# Side-chain recognition between a minibinder and an Ltp-like lipoprotein

The target was a putative host cell surface-exposed lipoprotein from Actinomycetes, containing an Ltp-like helix-turn-helix region. The sequence used may represent one domain of the protein.

Target sequence: MADPSVQLTGVVTSIEEHSEPNVHALSGPMVPLEPALTASQRNAVRTAKGYLDYTAFSRQGLIQQLAYEGFSTADATFAVDSITVDWNAQAAKAAKAYLDYSGFSRSGLIGQLEYEGYTPAQAAYGATAAGL

The site was a largely helical surface rich in tyrosines, with glutamates offering partners for charged and polar groups. A minibinder of 77 residues was modelled against it.

Starting binder sequence: DAREEFKRIVEELPGEKARRELLEHIEKIERGEVDSIMGIGRFYAYLRLRHPEIPDEILERLKELAYELYKEVEAAQ

Predicted structure:
């Protein structure tokens, strides 16, 4: 019987909630999901959360940002997909920030958000949430 | 003049790494190597994360000047 309970391989960040270095007792058949995150993956997660504290990102934009900092694309993708983000809310924050900076038509704002990597649905959501 | 004001502000910054990164970025904008406004926004967020010594007000002003220069370069095409 395989253990397919690990369908959330990308959400491992919540596992490190507890430092458990003293496990030695029981090497039973329980094979947990992947071992603890690598240092690179841990740093990528921390960095992704730090970026989201400063400004809105699309999923793809955040992955690209981590890659620019030198994280591998694989580590960047893993990190971003392992944290819980409401991408519609991110699109709404981005839309509002752009309207505060410059005027846009609805279609122009949607185009800008799609260029930032938001999906068409997220971009439409963001423009509507910003009042367009 | 957005480029001149940008460079003047950057000269006043205390961090040499931040100054160099900002000057490289504005040069990329002038050469048309920045393909969209979103690249500017990401660079601003990067600076906030990696150069917290720069006041937010200064970063916002620099970002505005970078957008103005980007628009000028695009319009000259």
């Amino acid at each position: 019987m395989a253990d397919p309970s690990v369908q959330l391989t990308g959400v491992v960040t919540s596992i490190e909630e507890h430092s458990e270095p003293n496990v030695h007792a029981l090497s039973g058949p329980m094979v947990p999901l992947e071992p603890a995150l690598t240092a690179s993956q841990r740093n990528a997660v921390r960095t992704a959360k730090g970026y989201l504290d400063y400004t809105a990102f699309s999923r793809q934009g955040l992955i690209q940002q981590l890659a620019y900092e030198g994280f591998s694309t694989a580590d960047a993708t893993f990190a971003v997909d392992s944290i819980t983000v409401d991408w519609n809310a991110q699109a709404a924050k981005a839309a509002k920030a752009y309207l505060d900076y410059s005027g846009f038509s609805r279609s122009g704002l949607i185009g800008q958000l799609e260029y930032e990597g938001y999906t068409p649905a997220q971009a439409a959501y963001g423009a509507t949430a910003a009042g367009l | 003049d957005a480029r001149e004001e940008f460079k003047r502000i950057v000269e006043e910054l205390p961090g040499e790494k931040a100054r160099r990164e900002l000057l490289e970025h504005i040069e990329k904008i002038e050469r048309g190597e920045v393909d969209s406004i979103m690249g500017i926004g990401r660079f601003y967020a990067y600076l906030r994360l990696r150069h917290p010594e720069i006041p937010d007000e200064i970063l916002e002003r620099l970002k505005e000047l970078a957008y103005e220069l980007y628009k000028e370069v695009e319009a000259a095409q």

At the outset, binder helix 3 supplied most of the interface. Its I37, M38 and R42 rested on target Y98, E116 and F57, respectively. Binder A45, Y46 and L49 gathered around target Y51, binder R48 lay against target Y54, and binder R50 formed a salt bridge with target E69. From helix 4, binder Y67 reached target Y101.

All structures and binding outcomes described here were predicted by a model, not measured. Each candidate was made from and compared with the current lead, the best design up to that point.

1. S36L, in a binder loop, left predicted affinity about the same. Neither serine nor leucine made a lasting contact with the target, so the added hydrocarbon apparently had nothing to rest on. The pose shifted and brought binder R42 against target G61, without evident benefit. The starting design remained the current lead.

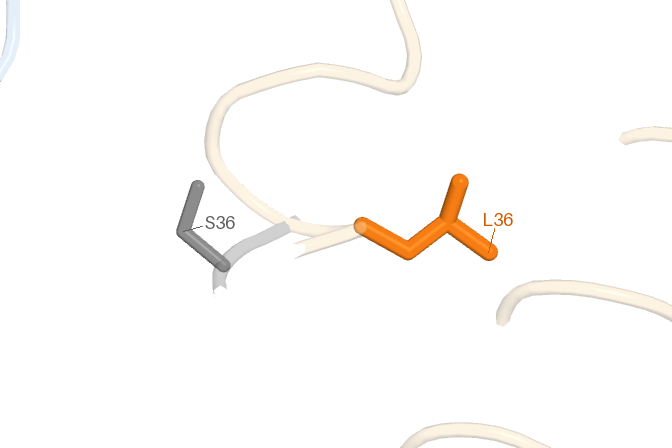
Binder mutation S36L, with the old side chain in gray and the new in orange; target residues, blue in these close-ups, are too distant to be drawn here. Throughout, dashed lines are the polar contacts of just the one model drawn; the discussion ignores those that don't recur across predictions.

2. With Y46I in helix 3, the candidate was predicted to bind far worse. The tyrosine had lain against target Y51, whereas with isoleucine the model could not place the binder reliably. A shorter, β-branched side chain may have been a poor substitute for a flat aromatic ring. The mutation was dropped.

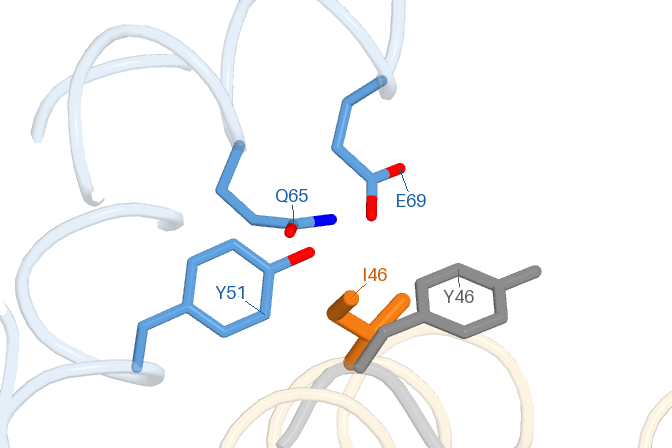
Binder mutation Y46I beside target Y51, Q65 and E69.

3. Y46L made the binder far less likely to bind, by the model. The tyrosine that had met target Y51 was gone, and no dependable pose emerged. Leucine is well suited to helices, so the shared outcome with isoleucine suggested that the missing ring or its polar hydroxyl mattered more than branching. Tyrosine stayed.

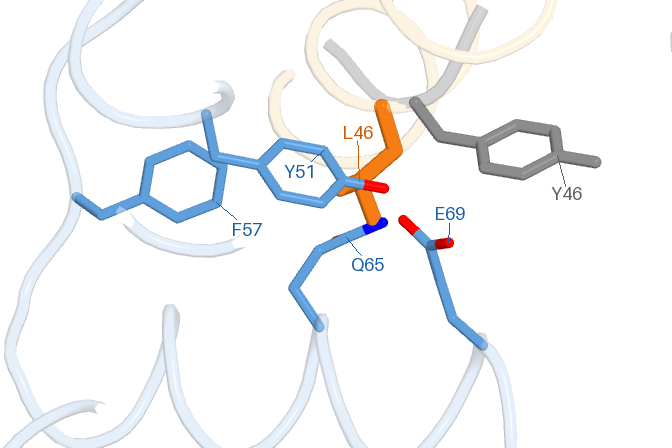
Binder mutation Y46L, overlaid on the earlier pose, with target Y51, F57, Q65 and E69.

4. Predicted affinity was far lower after A45M in helix 3. The alanine's methyl group had sat against target Y51, and the methionine candidate had no convincing placement. The helix probably approached the target too closely here to admit a long side chain, and alanine was kept.

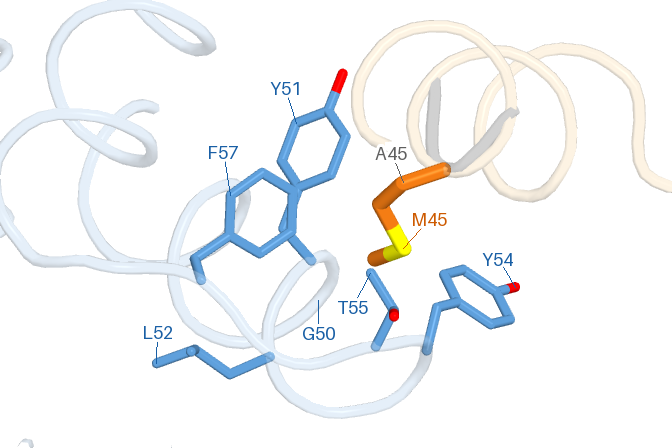
Binder mutation A45M, overlaid on the earlier pose, near target G50, Y51, Y54 and F57.

5. R42K, in helix 3, gave a higher predicted affinity. Lysine preserved the arginine's contact with target F57 and, in a shifted pose, added a salt bridge to target E116. Its methylene chain could plausibly lie along the ring while its compact charged tip reached the carboxylate. This candidate became the current lead.

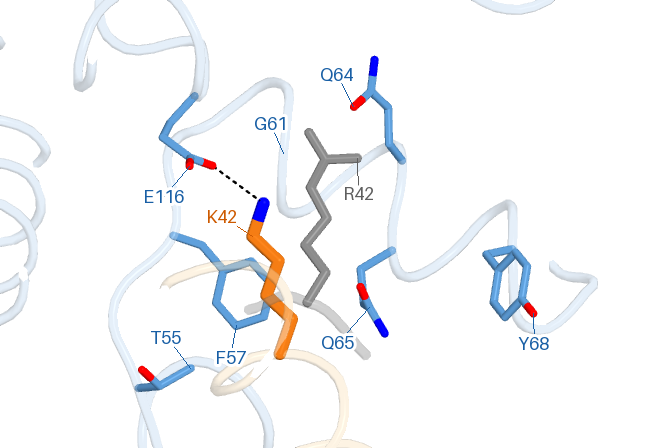
Binder mutation R42K among target residues including F57, Q65 and E116.

6. The candidate carrying Y46H was predicted to bind worse. Where tyrosine had leaned on target Y51, histidine lay against target Y68 and hydrogen-bonded to target E69. Binder L49 also exchanged its contact with target G50 for one with E69. The new polar bond apparently did not make up for the altered packing, and the mutation was set aside.

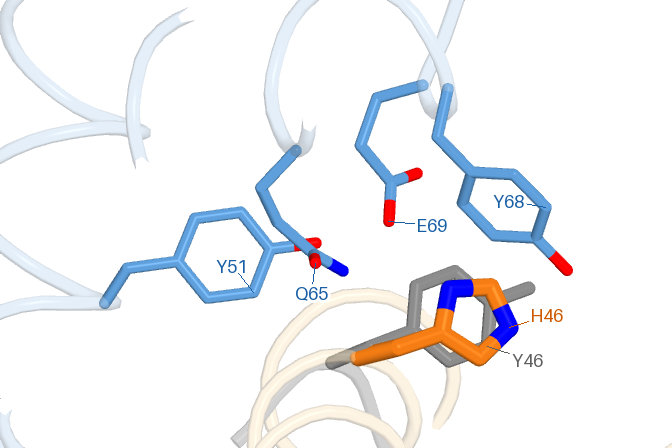
Binder mutation Y46H with target Y51, Q65, Y68 and E69.

7. I37V, early in helix 3, made no appreciable difference to predicted affinity. Valine nestled against target Y98 and Y101, just as isoleucine did in the current lead. Either branched hydrophobic side chain seemed adequate for these rings, and isoleucine was retained.

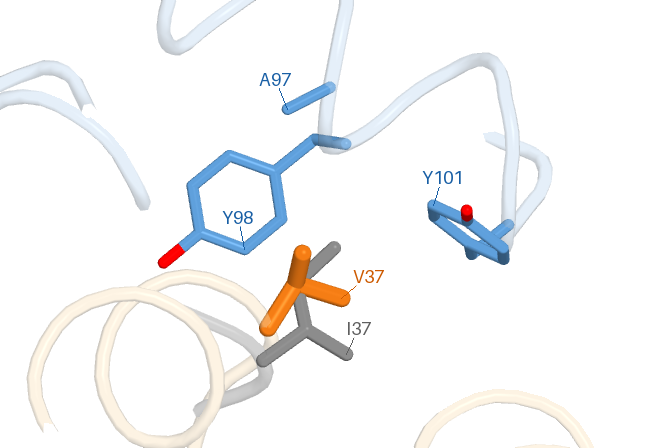
Binder mutation I37V beside target A97, Y98 and Y101.

8. By the model, A45Y left the binder far less likely to bind. Alanine had been tucked against target Y51 and Y54, but with tyrosine no trustworthy complex was found. Together with the methionine result, this suggested a limit on size that even aromatic neighbours could not offset. The current lead was unchanged.

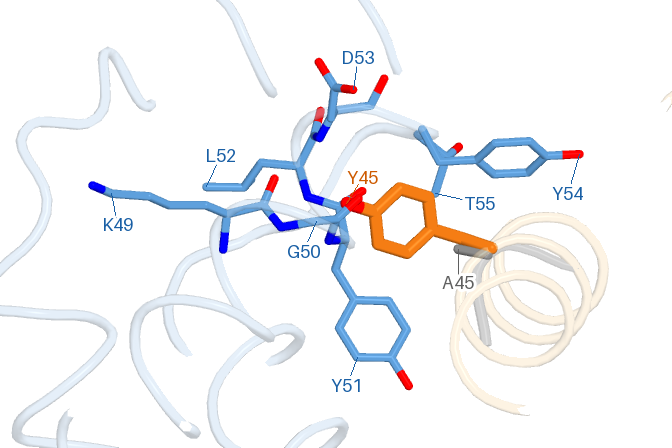
Binder mutation A45Y, overlaid on the earlier pose, near target G50, Y51, Y54 and T55.

9. I37V combined with Y67E in helix 4 was predicted to bind about as well as the current lead. Valine again met target Y98 and Y101, while glutamate only grazed the Y101 ring on which tyrosine had rested. Binder Y70 and E74 took up contact with that target residue, perhaps compensating, and binder K63 lost its hydrogen bond to target Y54. Neither mutation was carried forward.

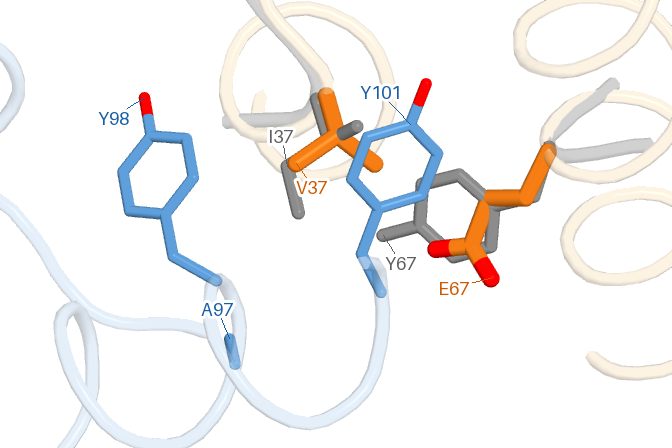
Binder mutations I37V and Y67E with target A97, Y98 and Y101.

10. With K42Y, the binder was predicted to bind better. Tyrosine kept the contact with target F57 and replaced the salt bridge to target E116 with a hydrogen bond. Positive charge thus appeared dispensable here, and an aromatic ring may have matched the phenylalanine better than a flexible chain did. The candidate became the current lead.

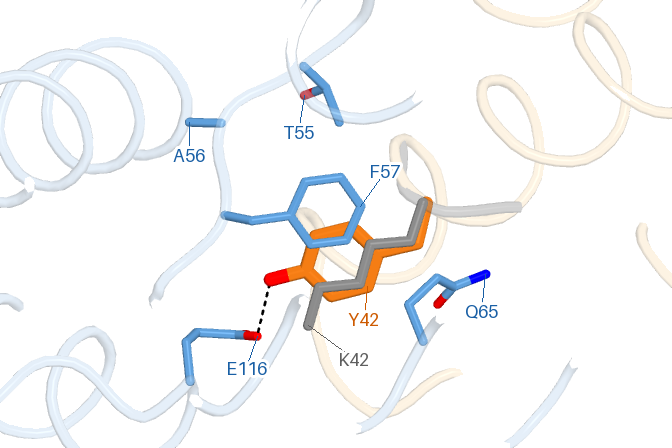
Binder mutation K42Y near target T55, A56, F57, Q65 and E116.

11. R50A, in helix 3, resulted in a far lower predicted affinity. Arginine had hydrogen-bonded to target T47 and formed a salt bridge with target E69, whereas alanine held no persistent contact. The reach and charge of arginine probably anchored this end of the helix, and it was kept.

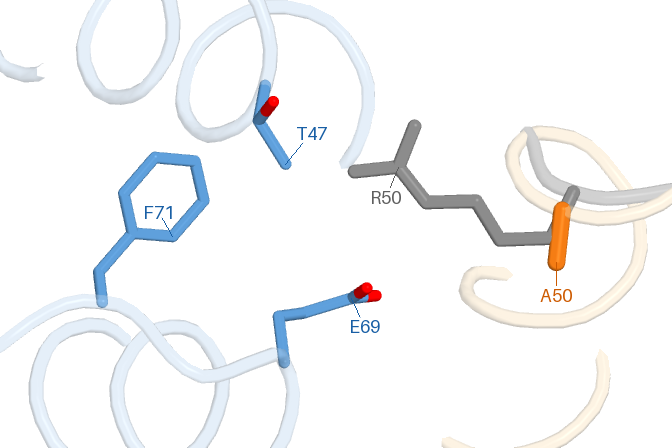
Binder mutation R50A with target T47, E69 and F71.

12. Y46H, now made alongside binder Y42, left the candidate about as likely to bind, by the model. In this lead, binder Y46 only brushed target Y51, Q65 and E69, while histidine again met target Y68 and hydrogen-bonded to E69. There may have been less tyrosine packing to lose than in candidate 6, which would explain the different outcome of the same mutation. It was not adopted.

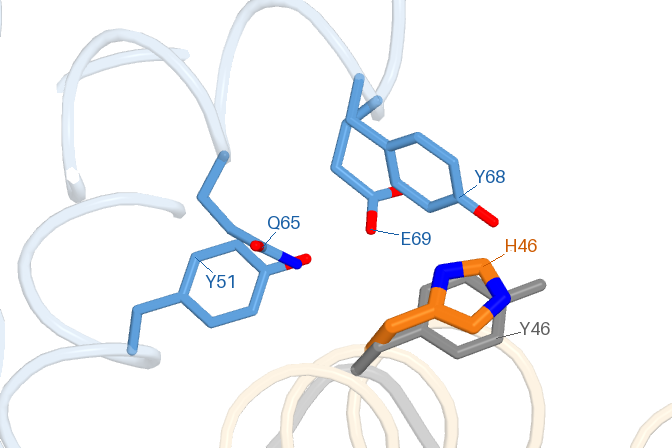
Binder mutation Y46H beside target Y51, Q65, Y68 and E69.

13. Predicted affinity held roughly steady with Y67I. Isoleucine took over the tyrosine's contact with target Y101, and binder K71 gained a hydrogen bond to the backbone of that residue. An aromatic ring seemed unnecessary at this helix 4 position, although the current lead kept its tyrosine.

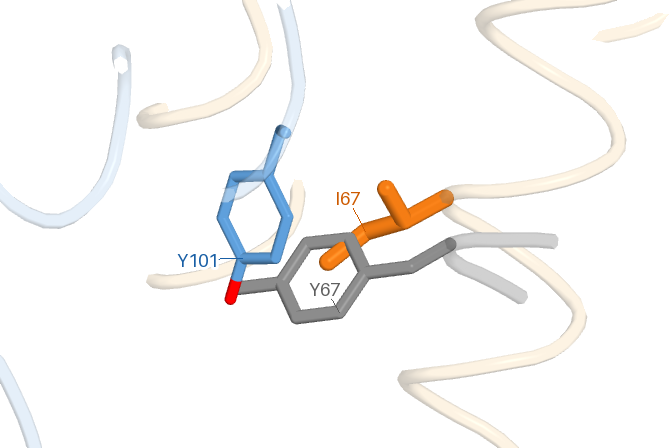
Binder mutation Y67I next to target Y101.

14. Y46H together with K63A in helix 4 was predicted to bind far worse. Binder Y46 had touched the target only lightly, but K63 had both lain against target Y54 and hydrogen-bonded to it. The double mutant could not be placed with confidence. Since Y46H alone was tolerated in this lead, loss of the lysine was the likely cause, either by itself or in combination with histidine. Both mutations were discarded.

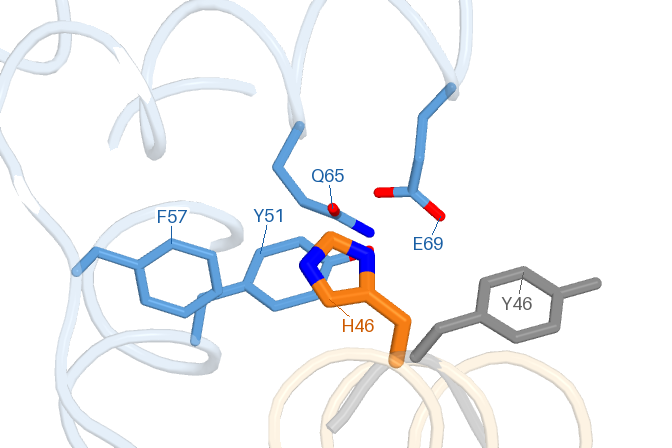
Binder mutation Y46H, overlaid on the earlier pose, with target Y51, F57, Q65 and E69.

15. D35S in the loop and G41E in helix 3 together gave a far higher predicted affinity. Serine kept the aspartate's hydrogen bond to target Y115, though not its packing. Glutamate settled against target T55, where glycine had only skimmed Y54 and T55. Binder I37, L49 and E74 gained contacts with target A97, Y54 and Y101, respectively, while binder M38 left target A56 and A94, and binder Y42 lost its hydrogen bond to target E116. Replacing glycine may have steadied the helix and filled a gap, but neither mutation was tested alone, so the credit could not be divided. Both passed into the current lead.

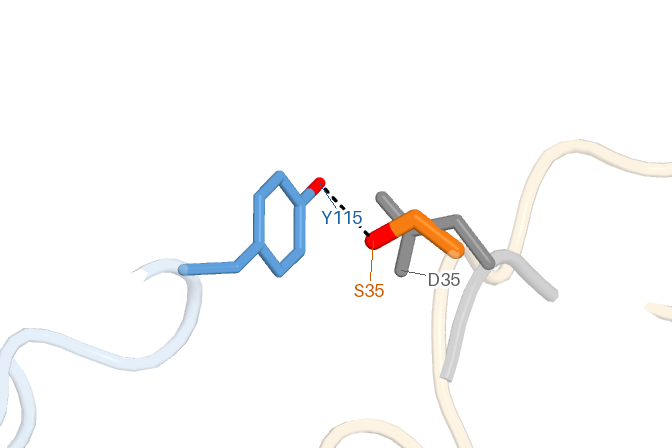
Binder mutation D35S next to target Y115.

16. R48G, in helix 3, made binding less likely, by the model. Arginine had lain along target Y54, whereas glycine offered it only a backbone hydrogen bond. Binder E41 and Y42 gained hydrogen bonds to target T55 and E116, and binder A45 met target Y54. Lost side-chain packing, or a more flexible helix, presumably outweighed these additions. Arginine stayed.

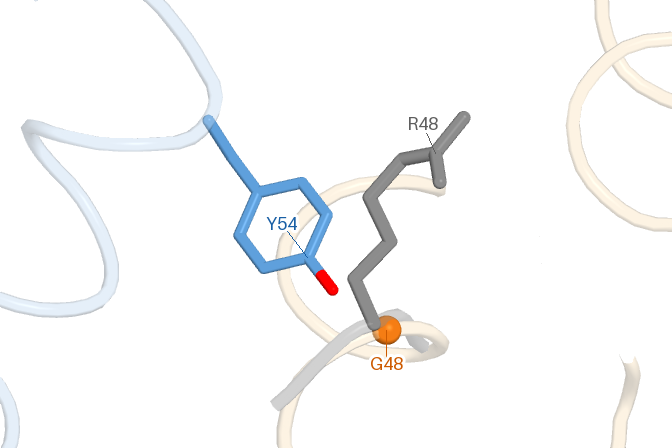
Binder mutation R48G beside target Y54.

17. After V10A in helix 1, predicted affinity was essentially unchanged. Neither valine nor alanine engaged the target in any sustained way, consistent with a position outside the interface. The mutation was not kept.

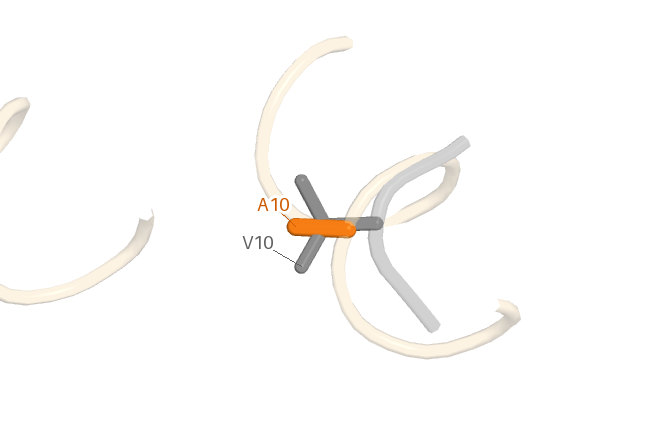
Binder mutation V10A, with no target residue near enough to be drawn.

18. The R48Y candidate was predicted to bind about as well as the current lead. Tyrosine rested on target Y54, as arginine had. New hydrogen bonds joined binder E41 to target T55 and binder Y42 to target Q65 and E116, while binder I37 and L49 lost contact with target A97 and Y54, respectively. Set beside the glycine result, this suggested that position 48 needed a substantial side chain more than a charge. The current lead stood.

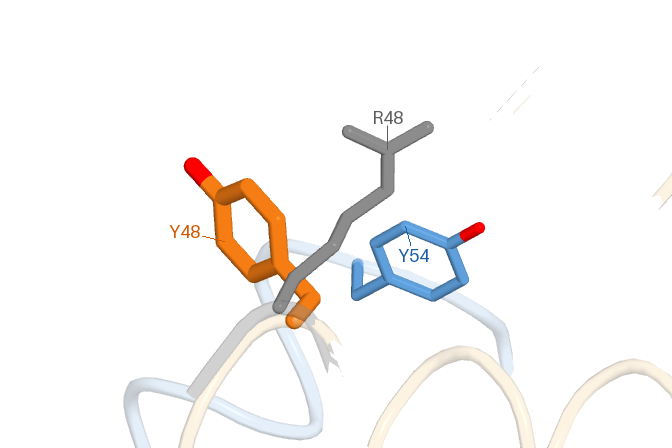
Binder mutation R48Y beside target Y54.

The best design overall was candidate 15, which differed from the start by D35S, G41E and R42Y, the last reached by way of lysine. It was predicted to bind far better than the starting design, and its interface was modelled with confidence.

Final binder sequence: DAREEFKRIVEELPGEKARRELLEHIEKIERGEVSSIMGIEYFYAYLRLRHPEIPDEILERLKELAYELYKEVEAAQ

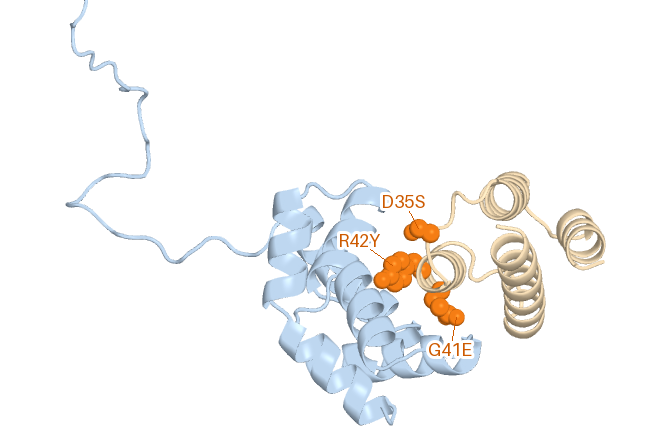
The whole final complex, with the target in pale blue, the binder in pale orange and the changed side chains S35, E41 and Y42 as orange spheres.

Taken together, the predictions favored a binder whose helix 3 lay close against the target's aromatic side chains. At its centre they favored a small residue, alanine, at binder position 45 against target Y51, with binder L49 covering target G50, Y51 and Y54. Tyrosine was the best residue tried at binder position 42, facing target F57. Binder position 48 took either arginine or tyrosine against target Y54, and position 37 took isoleucine or valine against target Y98 and Y101. At binder position 46, tyrosine was the safest choice, with histidine matching it only in a lead carrying Y42.

Around this packing, the predictions favored a long, positive arginine at binder position 50 for target T47 and E69, and the pairing of binder S35 and E41 for target Y115 and T55. Binder K63 seemed worth preserving, on less direct evidence, while positions 10, 36 and 67 tolerated the substitutions tried. The changes to avoid, by the model, were bulk at binder position 45, branched aliphatic residues at 46, glycine at 48 and truncation of the arginine at 50.